Designing a nanobody against a DUF4279 domain-containing protein

A tyrosine on a helix, with glutamates to one side and aliphatic side chains to the other, marks this site on a DUF4279 domain-containing protein from Gammaproteobacteria. Every structure and effect here comes from a computed prediction of the interface, not from measurement.

Target: MNQSDNSVFTIYREGYFDFEEISQTLKMVPDKATVATDKAKNTCWKLLSSNKDCHLEEQLEYWIVLLLPKSNELRELKENGWIIELDCLVQSDEGSAVVNLEPKLLQELSKLHVALTIRMWA

Starting nanobody: QVQLVESGGGLVQAGGSLRLSCVVSGSYDGVLRMGWYRQAPGKQRELVAAIRFTGRTNYVDSVKGRFTISKDNAKKTVYLQMNSLKPEDTADYFCNLVKATYPPESVWGQGTQVTVSS

The two are predicted to dock like this:
Amino acid sequence: MNQSDNSVFTIYREGYFDFEEISQTLKMVPDKATVATDKAKNTCWKLLSSNKDCHLEEQLEYWIVLLLPKSNELRELKENGWIIELDCLVQSDEGSAVVNLEPKLLQELSKLHVALTIRMWA
Amino acid sequence: QVQLVESGGGLVQAGGSLRLSCVVSGSYDGVLRMGWYRQAPGKQRELVAAIRFTGRTNYVDSVKGRFTISKDNAKKTVYLQMNSLKPEDTADYFCNLVKATYPPESVWGQGTQVTVSS
Repeated sequence: MNQSDNSVFTIYREGYFDFEEISQTLKMVPDKATVATDKAKNTCWKLLSSNKDCHLEEQLEYWIVLLLPKSNELRELKENGWIIELDCLVQSDEGSAVVNLEPKLLQELSKLHVALTIRMWA
Repeated sequence: QVQLVESGGGLVQAGGSLRLSCVVSGSYDGVLRMGWYRQAPGKQRELVAAIRFTGRTNYVDSVKGRFTISKDNAKKTVYLQMNSLKPEDTADYFCNLVKATYPPESVWGQGTQVTVSS
């Protein structure tokens, strides 16, 4: 595969906050969690993609199926000031990359009400 | 608790057809994808066909145009229609279900043998 796709489910906010409230609300353990410092202003809570060998659209399907049952909890976190996103990286050796977001996938993704950020690196 | 029961395997002459079925018992919620894998003696288990929650399918190249995966959500069943069978298709065929937990969880059936005679 000449294209490398990665996605990270990220919850963050600027300032010194207790990321354990996220863990308790979602009943999940993060892969990475950090509290803000003088040099890194955000407190972050992250789940890493468990299937980086797949194209982004399949990784997004996983996030959708995992996260839709937690829609109320995600809304509660946003109301408390947390920013929630799917942070995606698409890399290609060949000067171009393809992300195929079919209508069914877009329909289901929109139900999450979280930001989709795609960074492209070529 | 989720269990998978395969059926439809057997002995068939080359050029023939079989239809495999995999019935899911227990929860059908949170299913990311279902698929069929196969394993011939002395070989590693390989993906044959998969169907994702969006309905999108994919196949290993050696079966494209001959095998078709489909599902019936009301019956909690996934099918593999195998046409134009070849001796090289001889293997144990296993149903797989992946649930979108964190990390994802795989559930496997016990397998059904397909033997294609020349």

Numbering is sequential along each chain, making that tyrosine the target's Y62. The binder's L32, A100 and P104 gather around it. In CDR2, R52 pairs with target E58 and E61, and F53 covers target I64 and V65. In CDR3, Y102 reaches target D31.

The first step, T101G in CDR3, is predicted to reduce binding sharply. Threonine hydrogen-bonds to target Y62 through backbone, which glycine could also do, yet the variant cannot be placed reliably. Glycine may make the loop too flexible.

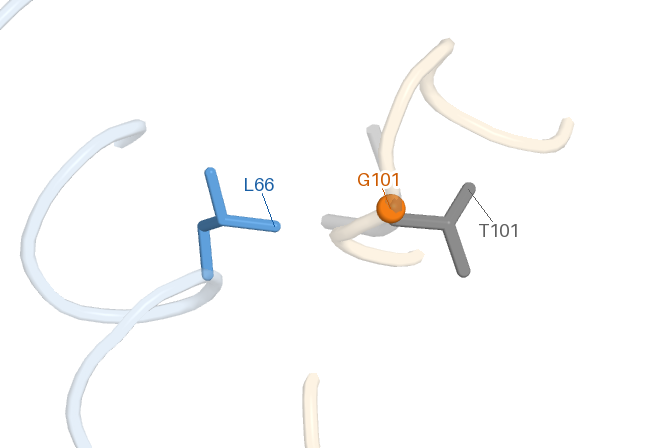
T101G near target L66, with the old side chain gray, the new residue orange and the target blue. Dashes in these pictures mark polar contacts in a single prediction; some don't hold up in repeat predictions, and the text doesn't count them.

With A100F in CDR3, the complex is expected to be far less stable. Alanine nestles against target Y62, V65 and L66, whereas phenylalanine yields no convincing fit. The ring probably has no room.

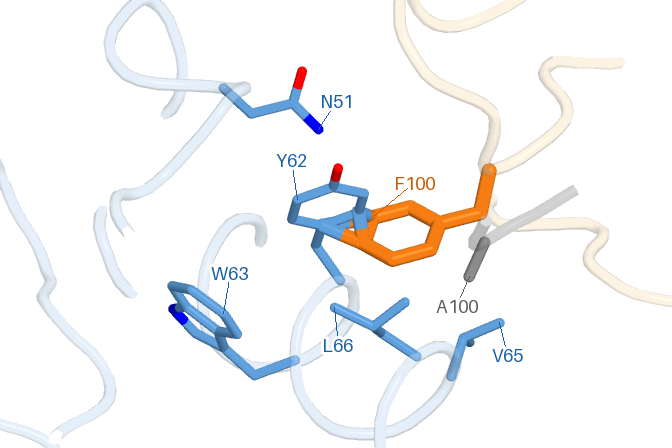
A100F among target Y62, W63, V65 and L66.

The CDR2 variant R52N/F53K is predicted to bind much less strongly. It gives up the arginine bridging target E58 and E61 and puts a charge where a ring covered target I64 and V65. No clear binding mode emerges, and either swap could be responsible.

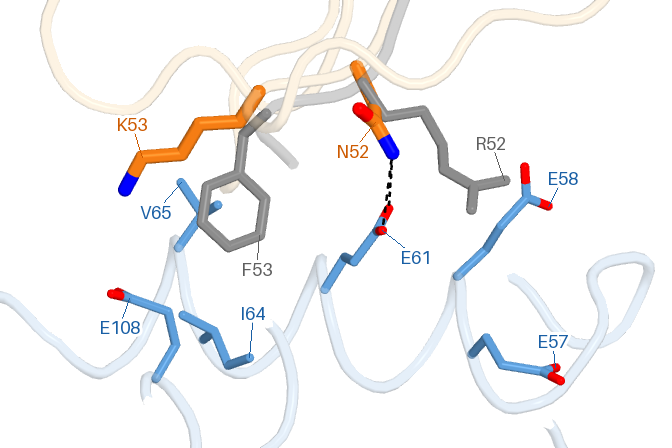
R52N/F53K with target E58, E61, I64 and V65.

If G30A/Y102T is made, predicted binding gets worse, and the pose becomes uncertain. G30 in CDR1 only grazes target V65, but Y102 lies against target M28, L47, Y62 and L66 and hydrogen-bonds to D31 and the L48 backbone. Threonine is probably too short for that, though its effect is not isolated.

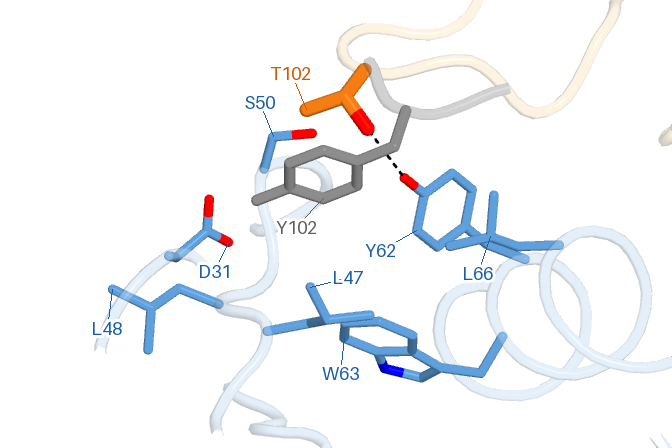
Y102T facing target D31, L47, L48 and Y62.

T54V/A100F/Y102E/P104S greatly reduces modelled binding and leaves no dependable pose. It removes a hydroxyl bonded to target E61, brings an acid toward target D31 and takes a proline away from target S50 and Y62. A100F, already damaging alone, could suffice.

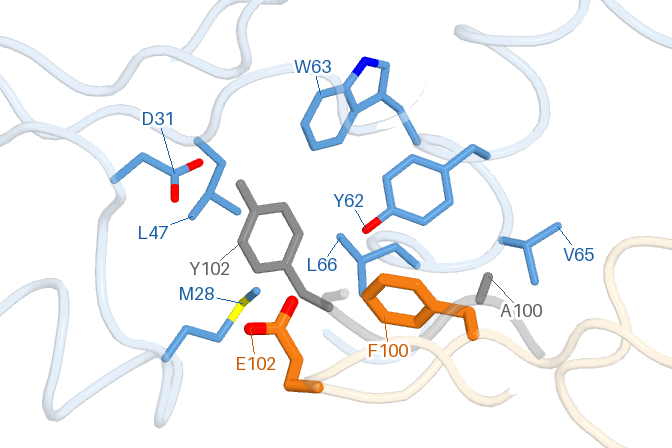
Y102E and A100F laid onto the earlier pose, near target D31, Y62 and L66.

With R52H/A100V, the computed complex is less stable and its geometry unclear. Histidine is a short, mostly neutral substitute for the arginine between target E58 and E61, and valine may crowd the target helix.

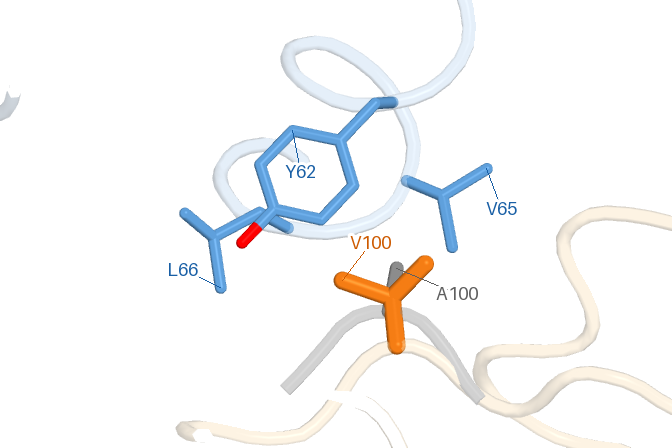
A100V beside target Y62, V65 and L66.

The R56K/Y102R variant is predicted to bind much more strongly, and becomes the working design. K56 in CDR2 keeps the salt bridge to target E102. The binder's R102 loses tyrosine's contact with target M28 but retains L47, L66 and the L48 backbone, while hydrogen-bonding to Y62 and forming a salt bridge with D31. That new charge pair is the likeliest explanation, although the swaps come together.

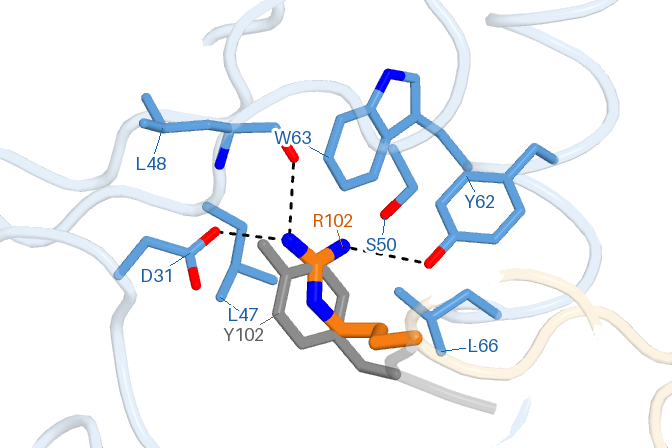
Y102R with target D31, L47, L48, Y62 and L66.

If L32Y is made in CDR1, the nanobody is expected to bind about equally well, so leucine stays. Tyrosine still meets target Y62 and V65, trades E61 for E58 and hydrogen-bonds to N51. The binder's R33 also pairs with target E58, but the rearrangement brings no clear gain.

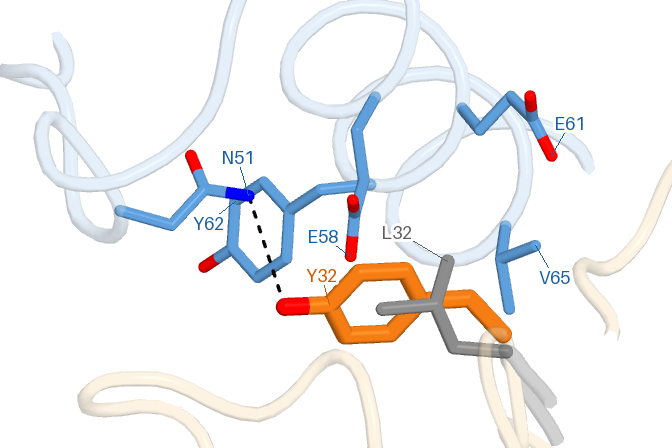
L32Y among target N51, E58, Y62 and V65.

L32F/P104S cuts predicted binding severely, with no trustworthy placement. Both original residues touch target Y62. Since position 32 has just tolerated a ring, suspicion falls on losing the proline, which may brace CDR3.

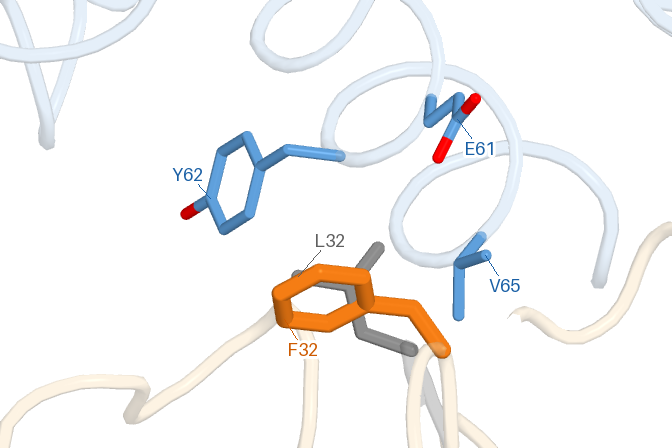
L32F laid onto the earlier pose, beside target E61, Y62 and V65.

With T54R/A100V/P103K/P104G, the modelled complex is far less stable and poorly defined. Larger side chains replace T54, against target E61, and A100, against target Y62 and V65. CDR3 also loses its prolines near target S50, so crowding and loosening are both plausible.

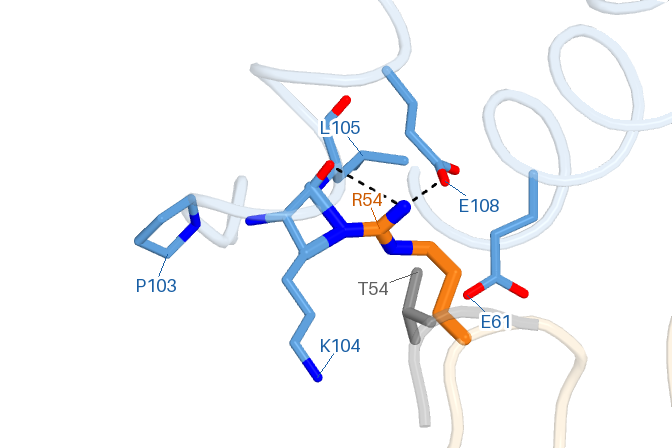
T54R near target E61, K104, L105 and E108.

The F53I/T54K/A100I/R102S variant is predicted to bind far less strongly, and finds no settled position. Serine cannot replace arginine's salt bridge to target D31, while the other swaps reshape the surface facing target E61 through V65. Their shares cannot be separated.

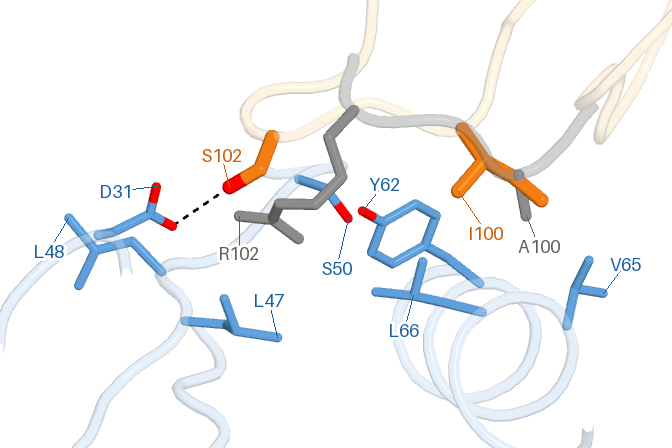
R102S and A100I with target D31, L47, Y62 and V65.

If G30A/L32Y/R52P/R102H is made, computed binding is worse. A30 and Y32 keep their predecessors' contacts. Proline gives up the salt bridges to target E58 and E61, though the binder's R33 picks up E58. Histidine only hydrogen-bonds to target D31 and misses the L48 backbone, which may account for part of the loss.

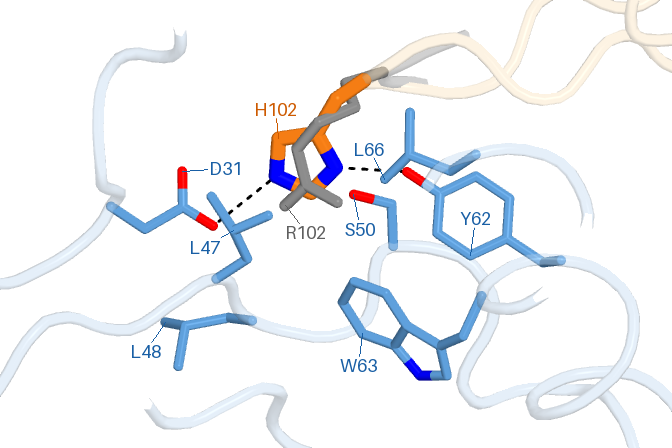
R102H facing target D31, L47, L48 and Y62.

V31F/A100V reduces predicted binding. Position 31 in CDR1 only brushes target V65 either way. V100 gains contact with target L66, but the binder's R102 loses that contact and its L32 leaves target V65, as though the added bulk displaces its neighbours.

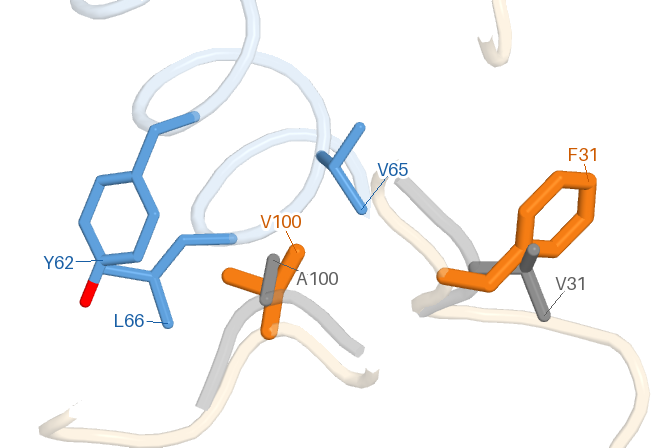
V31F/A100V near target Y62, V65 and L66.

With T101G/R102S, the complex is expected to be much less stable, and no reliable arrangement appears. The glycine was costly alone, and serine additionally removes the charge facing target D31.

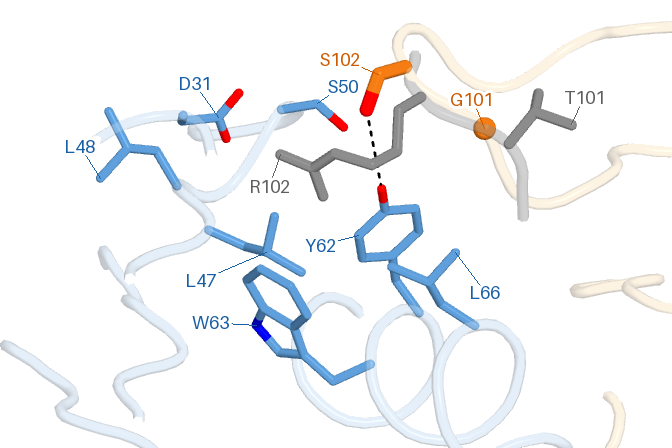
T101G/R102S with target D31, L48, Y62 and L66.

The N58D/T101K variant is predicted to bind about as strongly, and is not kept. Binder position 58 in CDR2 has no steady partner before or after, and T54 slips off target E61. Lysine preserves the backbone hydrogen bond to target Y62, suggesting that the main chain matters most at position 101.

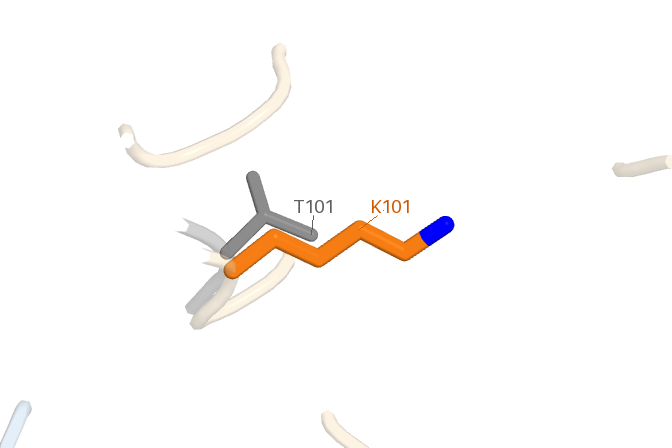
T101K, with no target residue close enough to draw.

If F53Y is made, modelled binding is about equally good, so phenylalanine stays. The ring still covers target I64 and V65, and trades packing against E61 and E108 for a hydrogen bond to E108, apparently an even exchange.

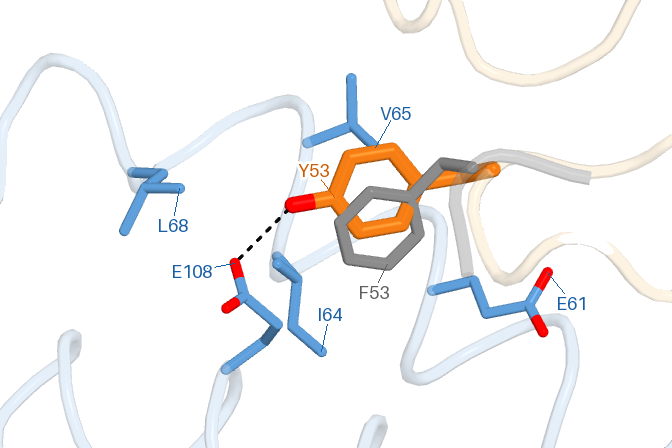
F53Y among target E61, I64, V65 and E108.

R52L improves predicted binding and joins the working design. Leucine rests against target E58 and E61 without arginine's salt bridges. The binder's R33 now pairs with target E58, and F53 and T54 gain backbone hydrogen bonds to target E61, although some contacts lapse, including that of K56 with target E102. Perhaps the smaller side chain lets CDR2 settle against the helix while other groups satisfy the acids.

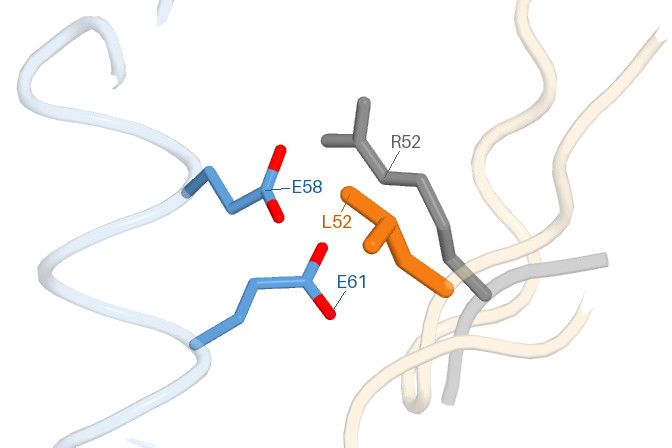
R52L beside target E58 and E61.

With V31I/A100L/P103F/P104Q, the computed complex is far less stable and lacks a credible pose. The binder's V31 and P103 hardly reach the target, so the likelier causes are bulk at position 100 and the loss of P104 from target S50 and Y62.

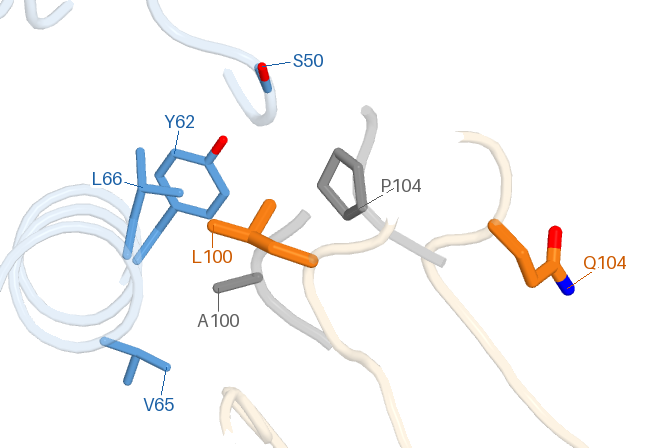
A100L and P104Q laid onto the earlier pose, near target S50, Y62, V65 and L66.

The L32Y/F53Y/K56R/N58K variant is predicted to bind more strongly, and becomes the working design. Y32 regains target V65, and Y53 extends to target L68. Where lysine had become marginal, R56 lies against target E57, hydrogen-bonds to N100 and pairs with E102. K58 gives an idle position a salt bridge to target E58. Each tyrosine was neutral alone, which hints at the charged swaps, but those steps preceded R52L and the credit stays open.

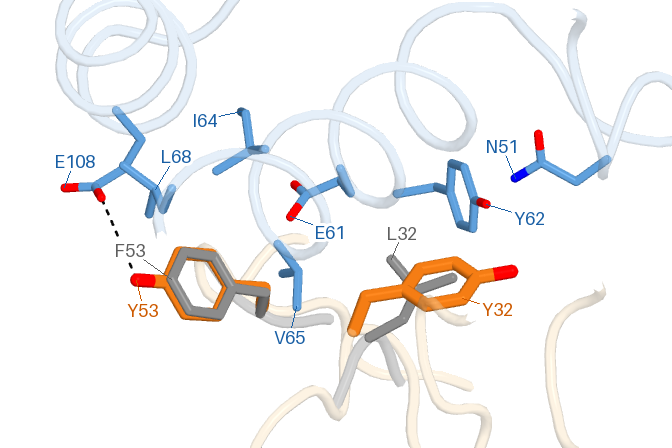
L32Y and F53Y with target E61, Y62, V65, L68 and E108.

The best design overall thus carries L32Y/R52L/F53Y/N58K/Y102R, with position 56 back at its original arginine. Its interface is modelled with confidence, and it is predicted to bind far better than the start.

Final nanobody: QVQLVESGGGLVQAGGSLRLSCVVSGSYDGVYRMGWYRQAPGKQRELVAAILYTGRTKYVDSVKGRFTISKDNAKKTVYLQMNSLKPEDTADYFCNLVKATRPPESVWGQGTQVTVSS

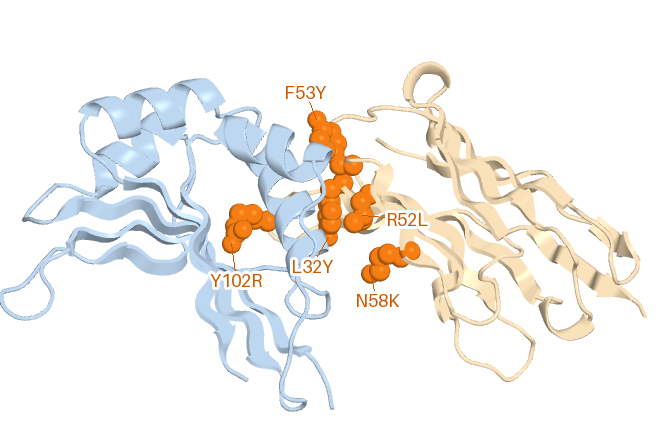
The whole final complex, target pale blue and binder pale orange, with side chains that differ from the start as orange spheres.

The predictions favor a binder that fits closely around target Y62 and V65 and offers positive charges to the surrounding acids. That means arginine at binder position 102 for target D31, R33 and K58 for target E58, and R56 for target E102. Position 52 is the exception, where leucine does better than arginine, seemingly by leaving target E61 to the CDR2 backbone at 53 and 54. Leucine or tyrosine suits position 32, and phenylalanine or tyrosine suits position 53, over target I64 and V65.

In CDR3, the predictions favor a small alanine at 100 and proline at 104, while 101 accepts threonine or lysine. The clearest things to avoid are a bulky ring at 100 and glycine at 101. Combined swaps also argue, less directly, against anything larger than alanine at 100, short or acidic side chains at 102, and giving up the proline at 104.